Engineer: The target is an ABC transporter ATP-binding protein from Bacillota, or possibly one domain of it: MEKSLFFEINDAVLPQKSIVAVLGNNGSGKSTFSKCLCGVEEKAKGTLNIQTESYATRERLKKCFMVMQDVNHQLFTESVKEEILLSIENDENKEEKIDEICKKLNLMDFIDCHPMSLSGGQKQRVAIASAIASDRTILILDEPTSGLDFKNMKEVSNEMIRLKEDGKTIFIITHDPELVECCCDYFMFMENGKVKWHGIKDEKNMGKIREFFDQT

The starting design is a 92-residue minibinder: SSSAAAVISALVYRLEQLKASGNMDIDGVERRIEAAKEKLSPEDRERYRKDASQLEGMSQSELIHLLKIALSLRDKGDDEGMDELFKALMGQ

Structure prediction before any mutation:
């Protein structure tokens, strides 16, 4: 059988500290790419290289944090505070870290609330808060604005920009053209299980992206 | 499926070991761990206890992250995704 080329990080040189839109039709391999990058799927073979460091499947689990599309499976605990704390490893300043994350995400008023009592947009922010608390350098968000109105989408967009400014590399799987325009600065287009093209946000590539969204 | 039973059993066993040794500092997940166990037979939990050794060295945060992913895959009926997760964690 031909060796799978569905996902091969070494052949796609992507910028660190950027917001990468992962785009393509359903069945193009977007979900498989994200799972392989995160180290929870072995379907495609490859390595993640950051400068001179190489990360095989198991090692990618330590570098990546994935927020799955269904946020209800991502919220485990009895309070927002506990939910965020769950992702913190060994930090002497856990309380201060939780407060800081909640302030940035406008969650302070809800810090003691049960996560399932929150609005869809607030639940999404709690799931993102857990990703931030994990201190992983690569964040992978699967349809993070699905079902959100424009105002809540803009809040997610602003949060992604702040994370990029804090040094994170963010992969967003999305069909939301407004989210892509608001915060993404790099594109990766998937087709037939492969990276068809990738590139910076410029007029030429934005034209390709708008044409893609007009057809879907 | 057998992959779901194997992965979830191993994750639950490791989390319970961390709790029993005092190395798990969040009790708020206990309800979710018990709910995960409810869908596993006692035979499956014992059968796959050996596989938990493949997860040694993983932190609480890593185990919880993986459990969230595994439960999402099981609840969606994503057997292929679960098979891939099993291979990534247990298959070497």
């Amino acid at each position: 059988m031909e060796k799978s080329l569905f996902f091969e990080i070494n052949d796609a040189v992507l910028p660190q500290k950027s917001i990468v839109a992962v785009l393509g039709n359903n069945g193009s391999g977007k979900s498989t790419f994200s799972k392989c990058l995160c180290g929870v799927e072995e379907k495609a073979k490859g390595t993640l290289n950051i400068q001179t460091e190489s990360y095989a499947t198991r090692e990618r689990l330590k570098k990546c944090f994935m927020v799955m599309q269904d946020v209800n499976h991502q919220l485990f605990t009895e309070s927002v505070k506990e939910e965020i704390l769950l992702s913190i490893e060994n930090d002497e300043n856990k309380e201060e870290k939780i407060d800081e994350i909640c302030k940035k995400l406008n969650l302070m008023d809800f810090i003691d609330c049960h996560p399932m009592s929150l609005s869809g947009g607030q639940k999404q922010r709690v799931a993102i808060a857990s990703a931030i608390a994990s201190d992983r350098t690569i964040l992978i968000l699967d349809e993070p604005t699905s079902g959100l109105d424009f105002k809540n989408m803009k809040e997610v967009s602003n949060e992604m920009i702040r994370l990029k400014e804090d040094g994170k590399t963010i992969f967003i799987i999305t069909h939301d053209p407004e989210l892509v325009e608001c915060c993404c600065d790099y594109f990766m287009f998937m087709e037939n299980g492969k990276v068809k093209w990738h590139g910076i946000k410029d007029e030429k590539n934005m034209g390709k992206i708008r044409e893609f969204f007009d057809q879907t | 499926s057998s992959s779901a039973a194997a992965v979830i059993s191993a994750l639950v066993y490791r989390l319970e070991q961390l709790k029993a040794s005092g190395n798990m500092d969040i009790d708020g997940v206990e309800r979710r761990i018990e709910a995960a166990k409810e869908k596993l037979s006692p035979e499956d939990r014992e059968r796959y206890r050996k596989d938990a050794s493949q997860l040694e060295g993983m932190s609480q945060s890593e185990l919880i992250h993986l459990l969230k992913i595994a439960l999402s895959l099981r609840d969606k009926g994503d057997d292929e995704g679960m098979d891939e997760l099993f291979k990534a964690l247990m298959g070497q």

Where do they meet?

Analyst: Binder helix 4 lies across target F65, M66, M68, H73, F76 and L86, a largely hydrophobic surface. Helix 2 also reaches target F76, while helix 5 sits by the loop from target V40 to K43. Charged target residues, including R58, K62, E78 and E89, border the site. Every structure here is a prediction, and every effect on binding is computed from those structures rather than measured.

Engineer: Is binding worse or better with R to K at position 32, S to A at 61 and Q to N at 92?

Analyst: Neither; predicted binding is about unchanged. On helix 2, K32 still touches target F76 but loses arginine's hydrogen bond to the target L75 backbone. On helix 4, A61 keeps serine's packing without its hydrogen bonds to target E89 and R136, so those bonds may be dispensable. Position 92 has no lasting contact either way. The start remains the working design.

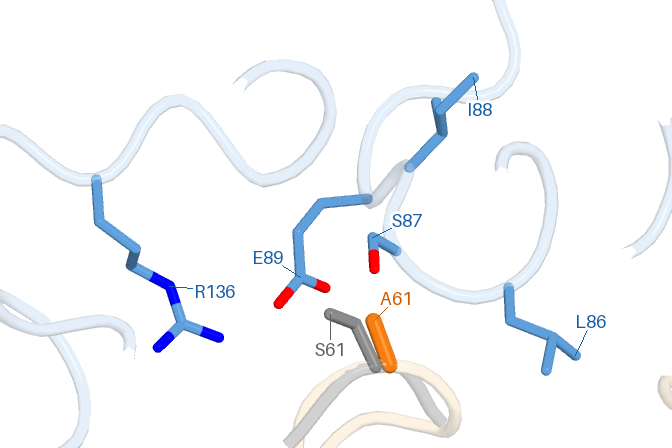
S to A at position 61 near target S87, E89 and R136, with the old side chain gray, the new one orange and target residues blue. Each close-up shows one of several predicted models, with close polar atoms joined by dashes; the text goes by what most predictions agree on, which may be fewer bonds.

Engineer: Tell me whether I to K at position 64, I to Y at 69 and E to Q at 80 affect binding.

Analyst: They seem to: predicted binding weakens. On helix 4, Y69 adds target V40 and M66 to its M68 contact, but K64 loses isoleucine's contact with target F76. Salt bridges from binder E80 and D78 to target K43 and K35 also disappear. These losses may outweigh the added packing.

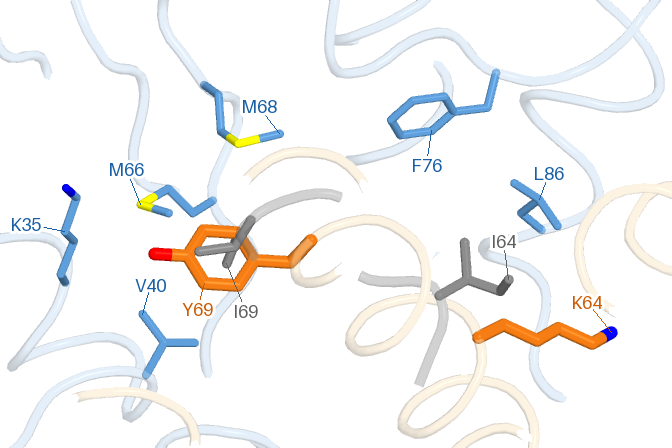
I to Y at position 69 and I to K at 64, with target V40, M66, M68, F76 and L86.

Engineer: Are R to N at position 32, S to E at 72 and D to Y at 75 likely to strengthen binding?

Analyst: No, they are predicted to be neutral. On helix 4, E72 reaches further than serine and hydrogen-bonds to the backbone of target H73 and Q74, but approaches the like-charged target D70. Y75 loses aspartate's hydrogen bond to target H73, and N32 bonds to the target backbone at F76 instead of L75. Gains and losses may cancel.

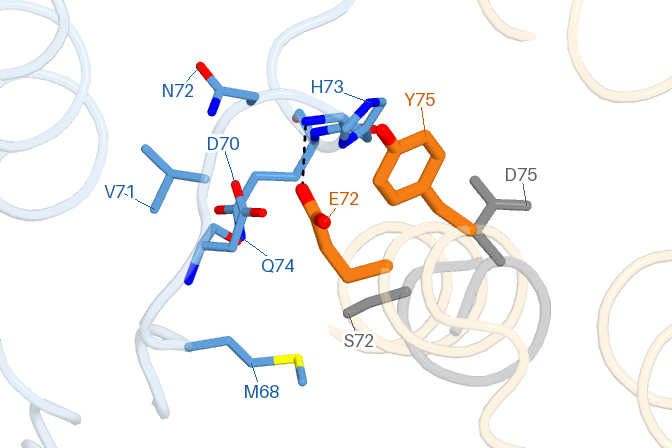
S to E at position 72 and D to Y at 75, with target M68, D70, H73 and Q74.

Engineer: Do M to F at position 58, E to Q at 62 and E to A at 84 make the association less stable?

Analyst: No, the modelled association becomes more stable, and all three enter the working design. In the loop before helix 4, F58 rests against target R58 and K62, where methionine meets only R58. Q62 trades a salt bridge with target K62 for packing and a bond to its backbone. On helix 5, A84 gives up glutamate's hydrogen bonds to the target backbone, but touches target V40 and removes a negative charge beside target E41. Better packing and less repulsion are plausible causes, though no substitution is isolated.

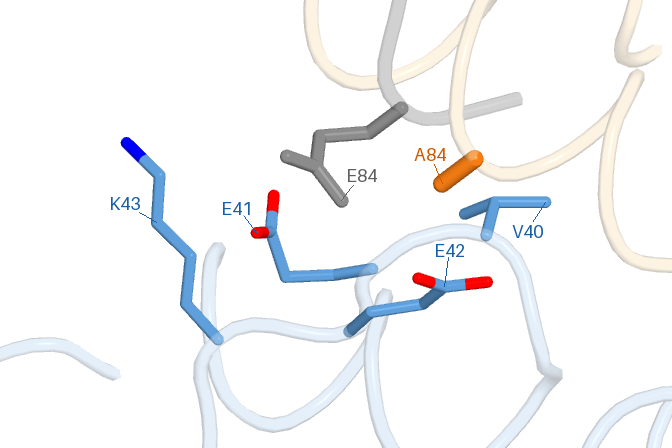
E to A at position 84, with target V40, E41, E42 and K43.

Engineer: Is binding worse or better with F to M at position 58, H to K at 65 and A to E at 84?

Analyst: Far worse in the prediction, which cannot place the binder reliably, so there are no new contacts to interpret. Two substitutions restore starting residues that are compatible with a defined pose. Suspicion therefore falls on losing H65, whose ring on helix 4 lies against target F65 and M66.

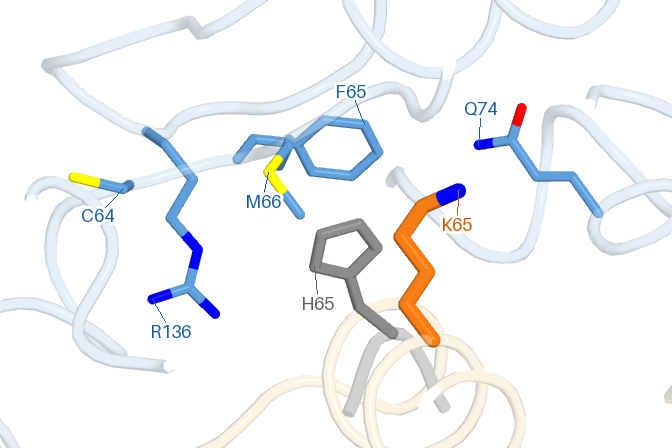
H to K at position 65, with target F65, M66, Q74 and R136.

Engineer: Tell me whether R to M at position 32, F to E at 58 and I to R at 64 affect binding.

Analyst: They seem to: computed binding weakens sharply, and the binder sits differently. M32 still meets target F76, but neither E58 nor R64 holds a contact. Putting charges at two hydrophobic packing positions probably unsettles the interface.

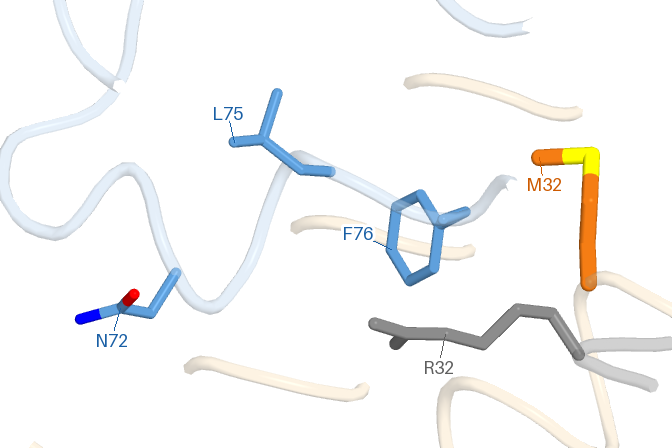
R to M at position 32, with target N72, L75 and F76.

Engineer: Are V to E at position 29, R to F at 31 and R to K at 32 likely to strengthen binding?

Analyst: No, they are expected to weaken it. All three helix 2 positions disengage, giving up valine's packing on target F76 and L86, the salt bridge to target E78 and the bond to target L75. Glutamate seems a poor match for valine's nonpolar surroundings, and phenylalanine cannot replace an ion pair.

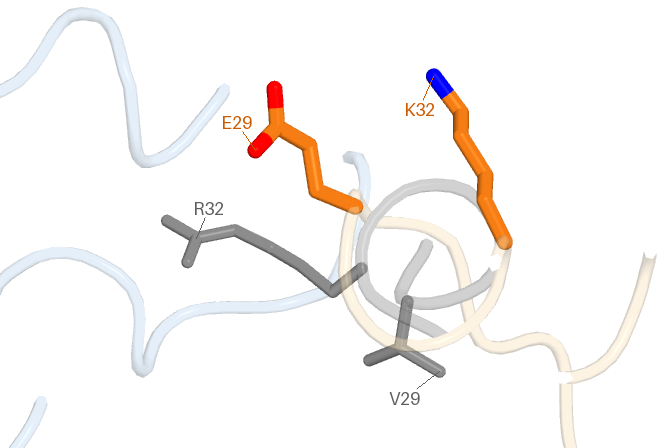
V to E at position 29 and R to K at 32, with the old binder overlaid on the new pose and no target residue near enough to draw.

Engineer: Do L to H at position 55, F to Y at 58 and A to Q at 84 make the association less stable?

Analyst: Yes, much less stable, as modelled. H55 on helix 3 loses leucine's glancing contact with target R58, Y58 exchanges target R58 for L61, and Q84 loses target V40. Elsewhere, binder L67 leaves target F76 and R32 loses its hydrogen bond, suggesting that the disturbance spreads across the interface.

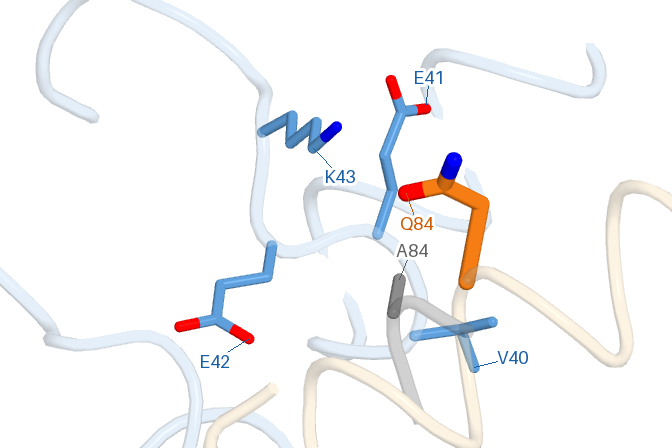
A to Q at position 84, with target V40, E41, E42 and K43.

Engineer: Is binding worse or better with R to K at position 32, F to M at 58 and S to A at 61?

Analyst: Worse, by prediction. K32 and A61 shed hydrogen bonds, M58 only grazes target R58 and K62, and binder Q62 loses its hold on target K62. Since K32 and A61 are tolerated in round one, losing the phenylalanine is the likeliest cause, although the backgrounds differ.

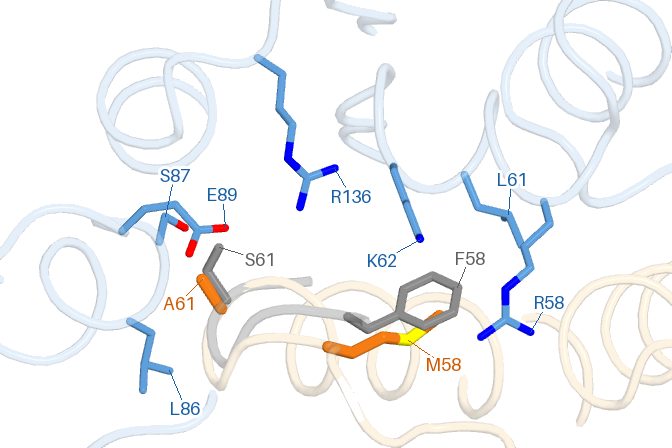
S to A at position 61 and F to M at 58, with target R58, K62, S87 and E89.

Engineer: Tell me whether R to M at position 32, F to E at 58 and I to Y at 64 affect binding.

Analyst: They seem to: predicted binding falls steeply and the pose changes. M32 touches target F76 and L86, while E58 and Y64 find no steady partner. This echoes round six without a charge at 64, so the trouble may be bulk there, the shared substitutions, or both.

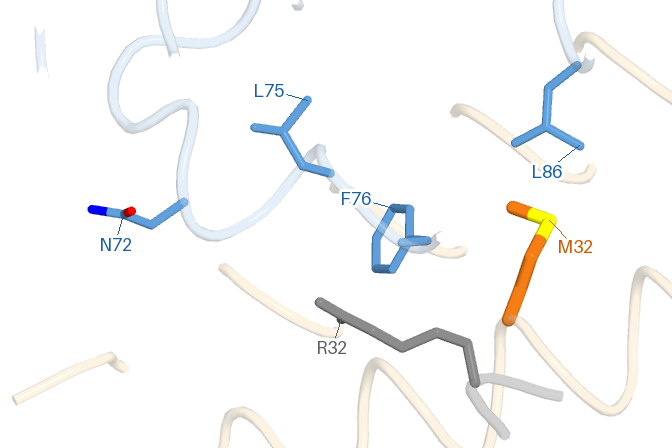
R to M at position 32, with target N72, L75, F76 and L86.

Engineer: Are Q to K at position 54, S to A at 61 and S to D at 72 likely to strengthen binding?

Analyst: No, the computed effect is about neutral. Position 54 on helix 3 bonds to target R58 through its own backbone, which lysine preserves. D72 gains a hydrogen bond to target H73 and contact with target M68, perhaps offsetting what A61 loses at target E89 and R136.

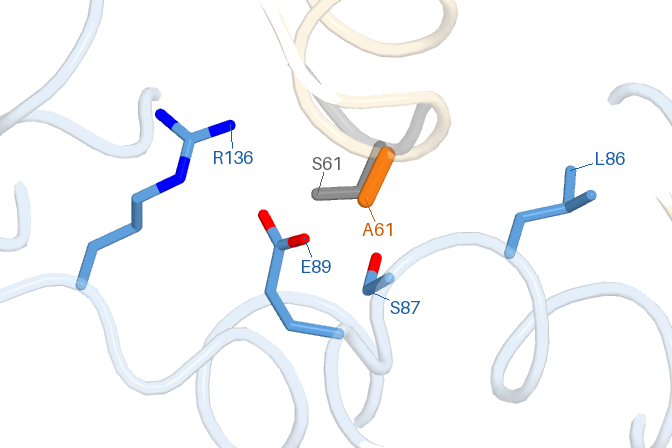
S to A at position 61, with target L86, S87, E89 and R136.

Engineer: Do S to A at position 61, Q to E at 62 and L to Q at 66 make the association less stable?

Analyst: No, predicted stability is about the same. A61 again loses hydrogen bonds, and E62 drops the bond to target K62 while sitting near the acidic target E89. Further along helix 4, Q66 keeps leucine's contact with target L61 and adds a bond to its backbone, which may compensate. Binder Q62 does not appear essential.

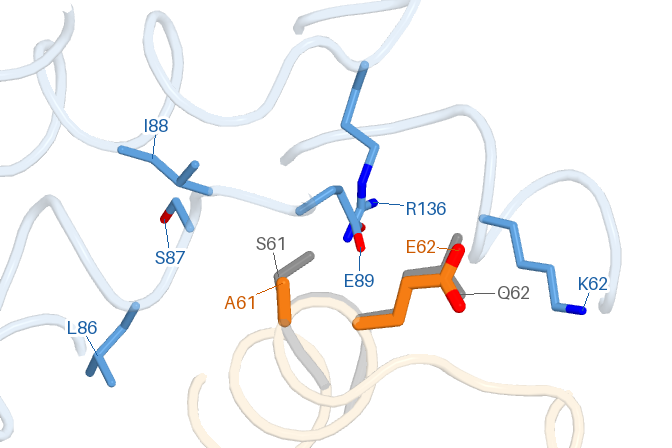
S to A at position 61 and Q to E at 62, with target K62, S87, E89 and R136.

Engineer: Is binding worse or better with R to Y at position 31, L to F at 71 and D to N at 78?

Analyst: Worse, as computed. F71 on helix 4 meets target F76 just as leucine does. However, Y31 loses the salt bridge to target E78, and loop residue N78 loses the one to target K35. Removing those complementary charges is the more likely explanation.

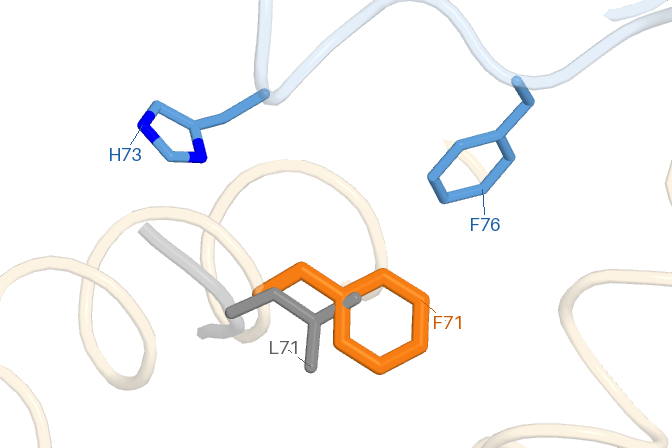
L to F at position 71, with target H73 and F76.

Engineer: Tell me whether S to Y at position 61, H to V at 65 and K to W at 87 affect binding.

Analyst: They seem to: modelled binding weakens greatly, with no trustworthy pose to explain why. K87 on helix 5 only brushes target E42 beforehand, so the others are stronger suspects. Tyrosine may crowd serine's place by target S87 and E89, and valine's side chain cannot supply histidine's hydrogen bond to the target M66 backbone.

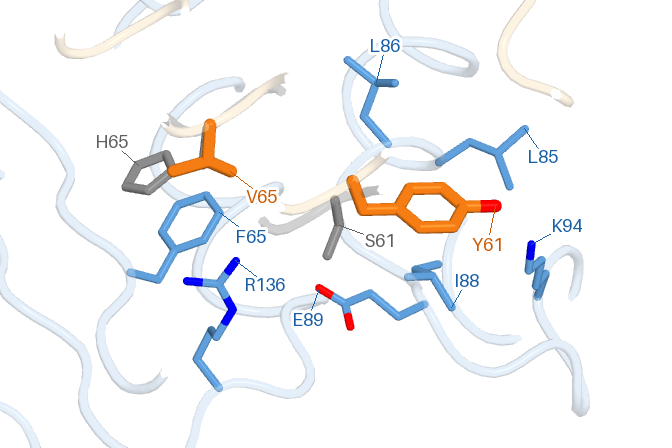
S to Y at position 61 and H to V at 65, with target F65, L86, E89 and R136.

Engineer: Are D to I at position 25, G to L at 28 and S to Y at 72 likely to strengthen binding?

Analyst: Yes, predicted binding improves, and all three join the working design. On helix 2, D25 and G28 offer little contact, whereas I25 reaches target L85 and L28 lies against target E82 and L86. Y72 keeps serine's contact with target H73 and adds target M68. Covering more nonpolar surface probably helps, but the credit belongs to the group.

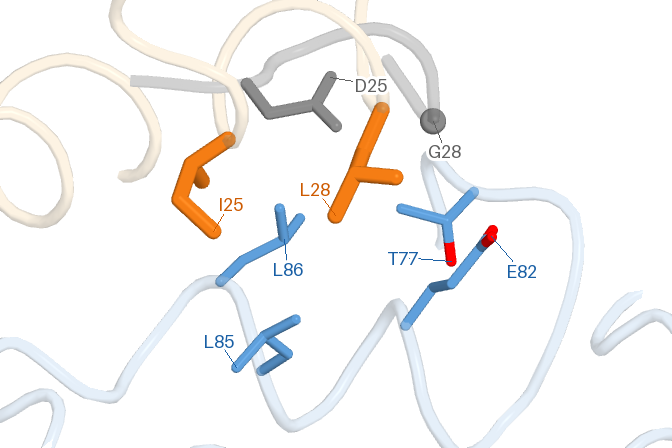
G to L at position 28 and D to I at 25, with target T77, E82, L85 and L86.

Engineer: Do L to Q at position 28, H to E at 65 and Y to D at 72 make the association less stable?

Analyst: Yes, far less stable in the prediction. Q28 loses target L86, and binder I25 leaves target L85. E65 keeps the bond to the target M66 backbone and gains a salt bridge with target R136, but no longer packs against that methionine. D72 adds a hydrogen bond to target H73. The new polar contacts apparently cannot repay the lost packing and the cost of partly burying charges.

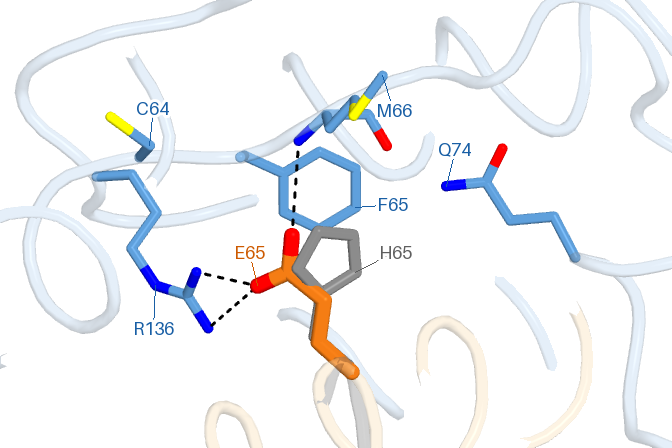
H to E at position 65, with target F65, M66, Q74 and R136.

Engineer: Which design is best overall?

Analyst: The one from round fifteen, which is predicted to bind far better than the start. It carries I25, L28, F58, Q62, Y72 and A84, and its modelled interface is confident: SSSAAAVISALVYRLEQLKASGNMIIDLVERRIEAAKEKLSPEDRERYRKDASQLEGFSQSQLIHLLKIALYLRDKGDDEGMDALFKALMGQ

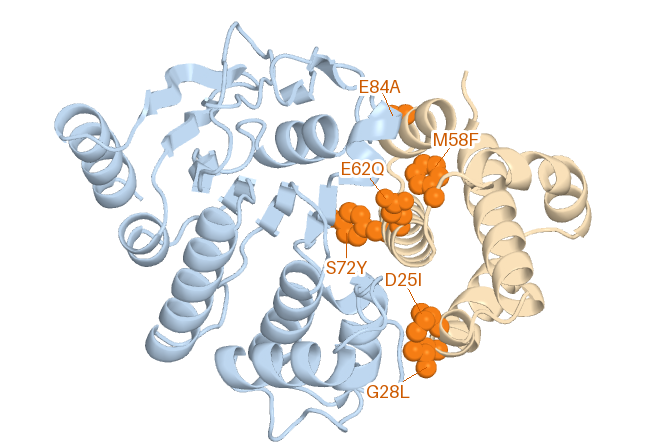
The whole final complex, with the target pale blue, the binder pale orange and side chains that differ from the start as orange spheres.

Engineer: What does this target want from a binder?

Analyst: Because substitutions come in groups, individual preferences are inferences. The predictions favor broad nonpolar coverage: aliphatic side chains at binder positions 25, 28, 29, 64, 67 and 71 over target F76, L85 and L86, and tyrosine at 72 beside target M68 and H73. They favor histidine at 65, which both packs and hydrogen-bonds, and phenylalanine at 58 against target R58 and K62. Every round replacing either one fares worse.

At the edges, they favor arginine at 31 opposite target E78, aspartate at 78 opposite target K35, and a small, neutral residue at 84 beside target V40 and E41. Binder K68 pairs with target E83, though no round tests it. Position 61 accepts serine or alanine, and 54 and 62 show some latitude. The predictions argue against charged or bulkier residues at 64, acids at 29, 58 and 65, and giving up hydrophobic packing for extra polar contacts.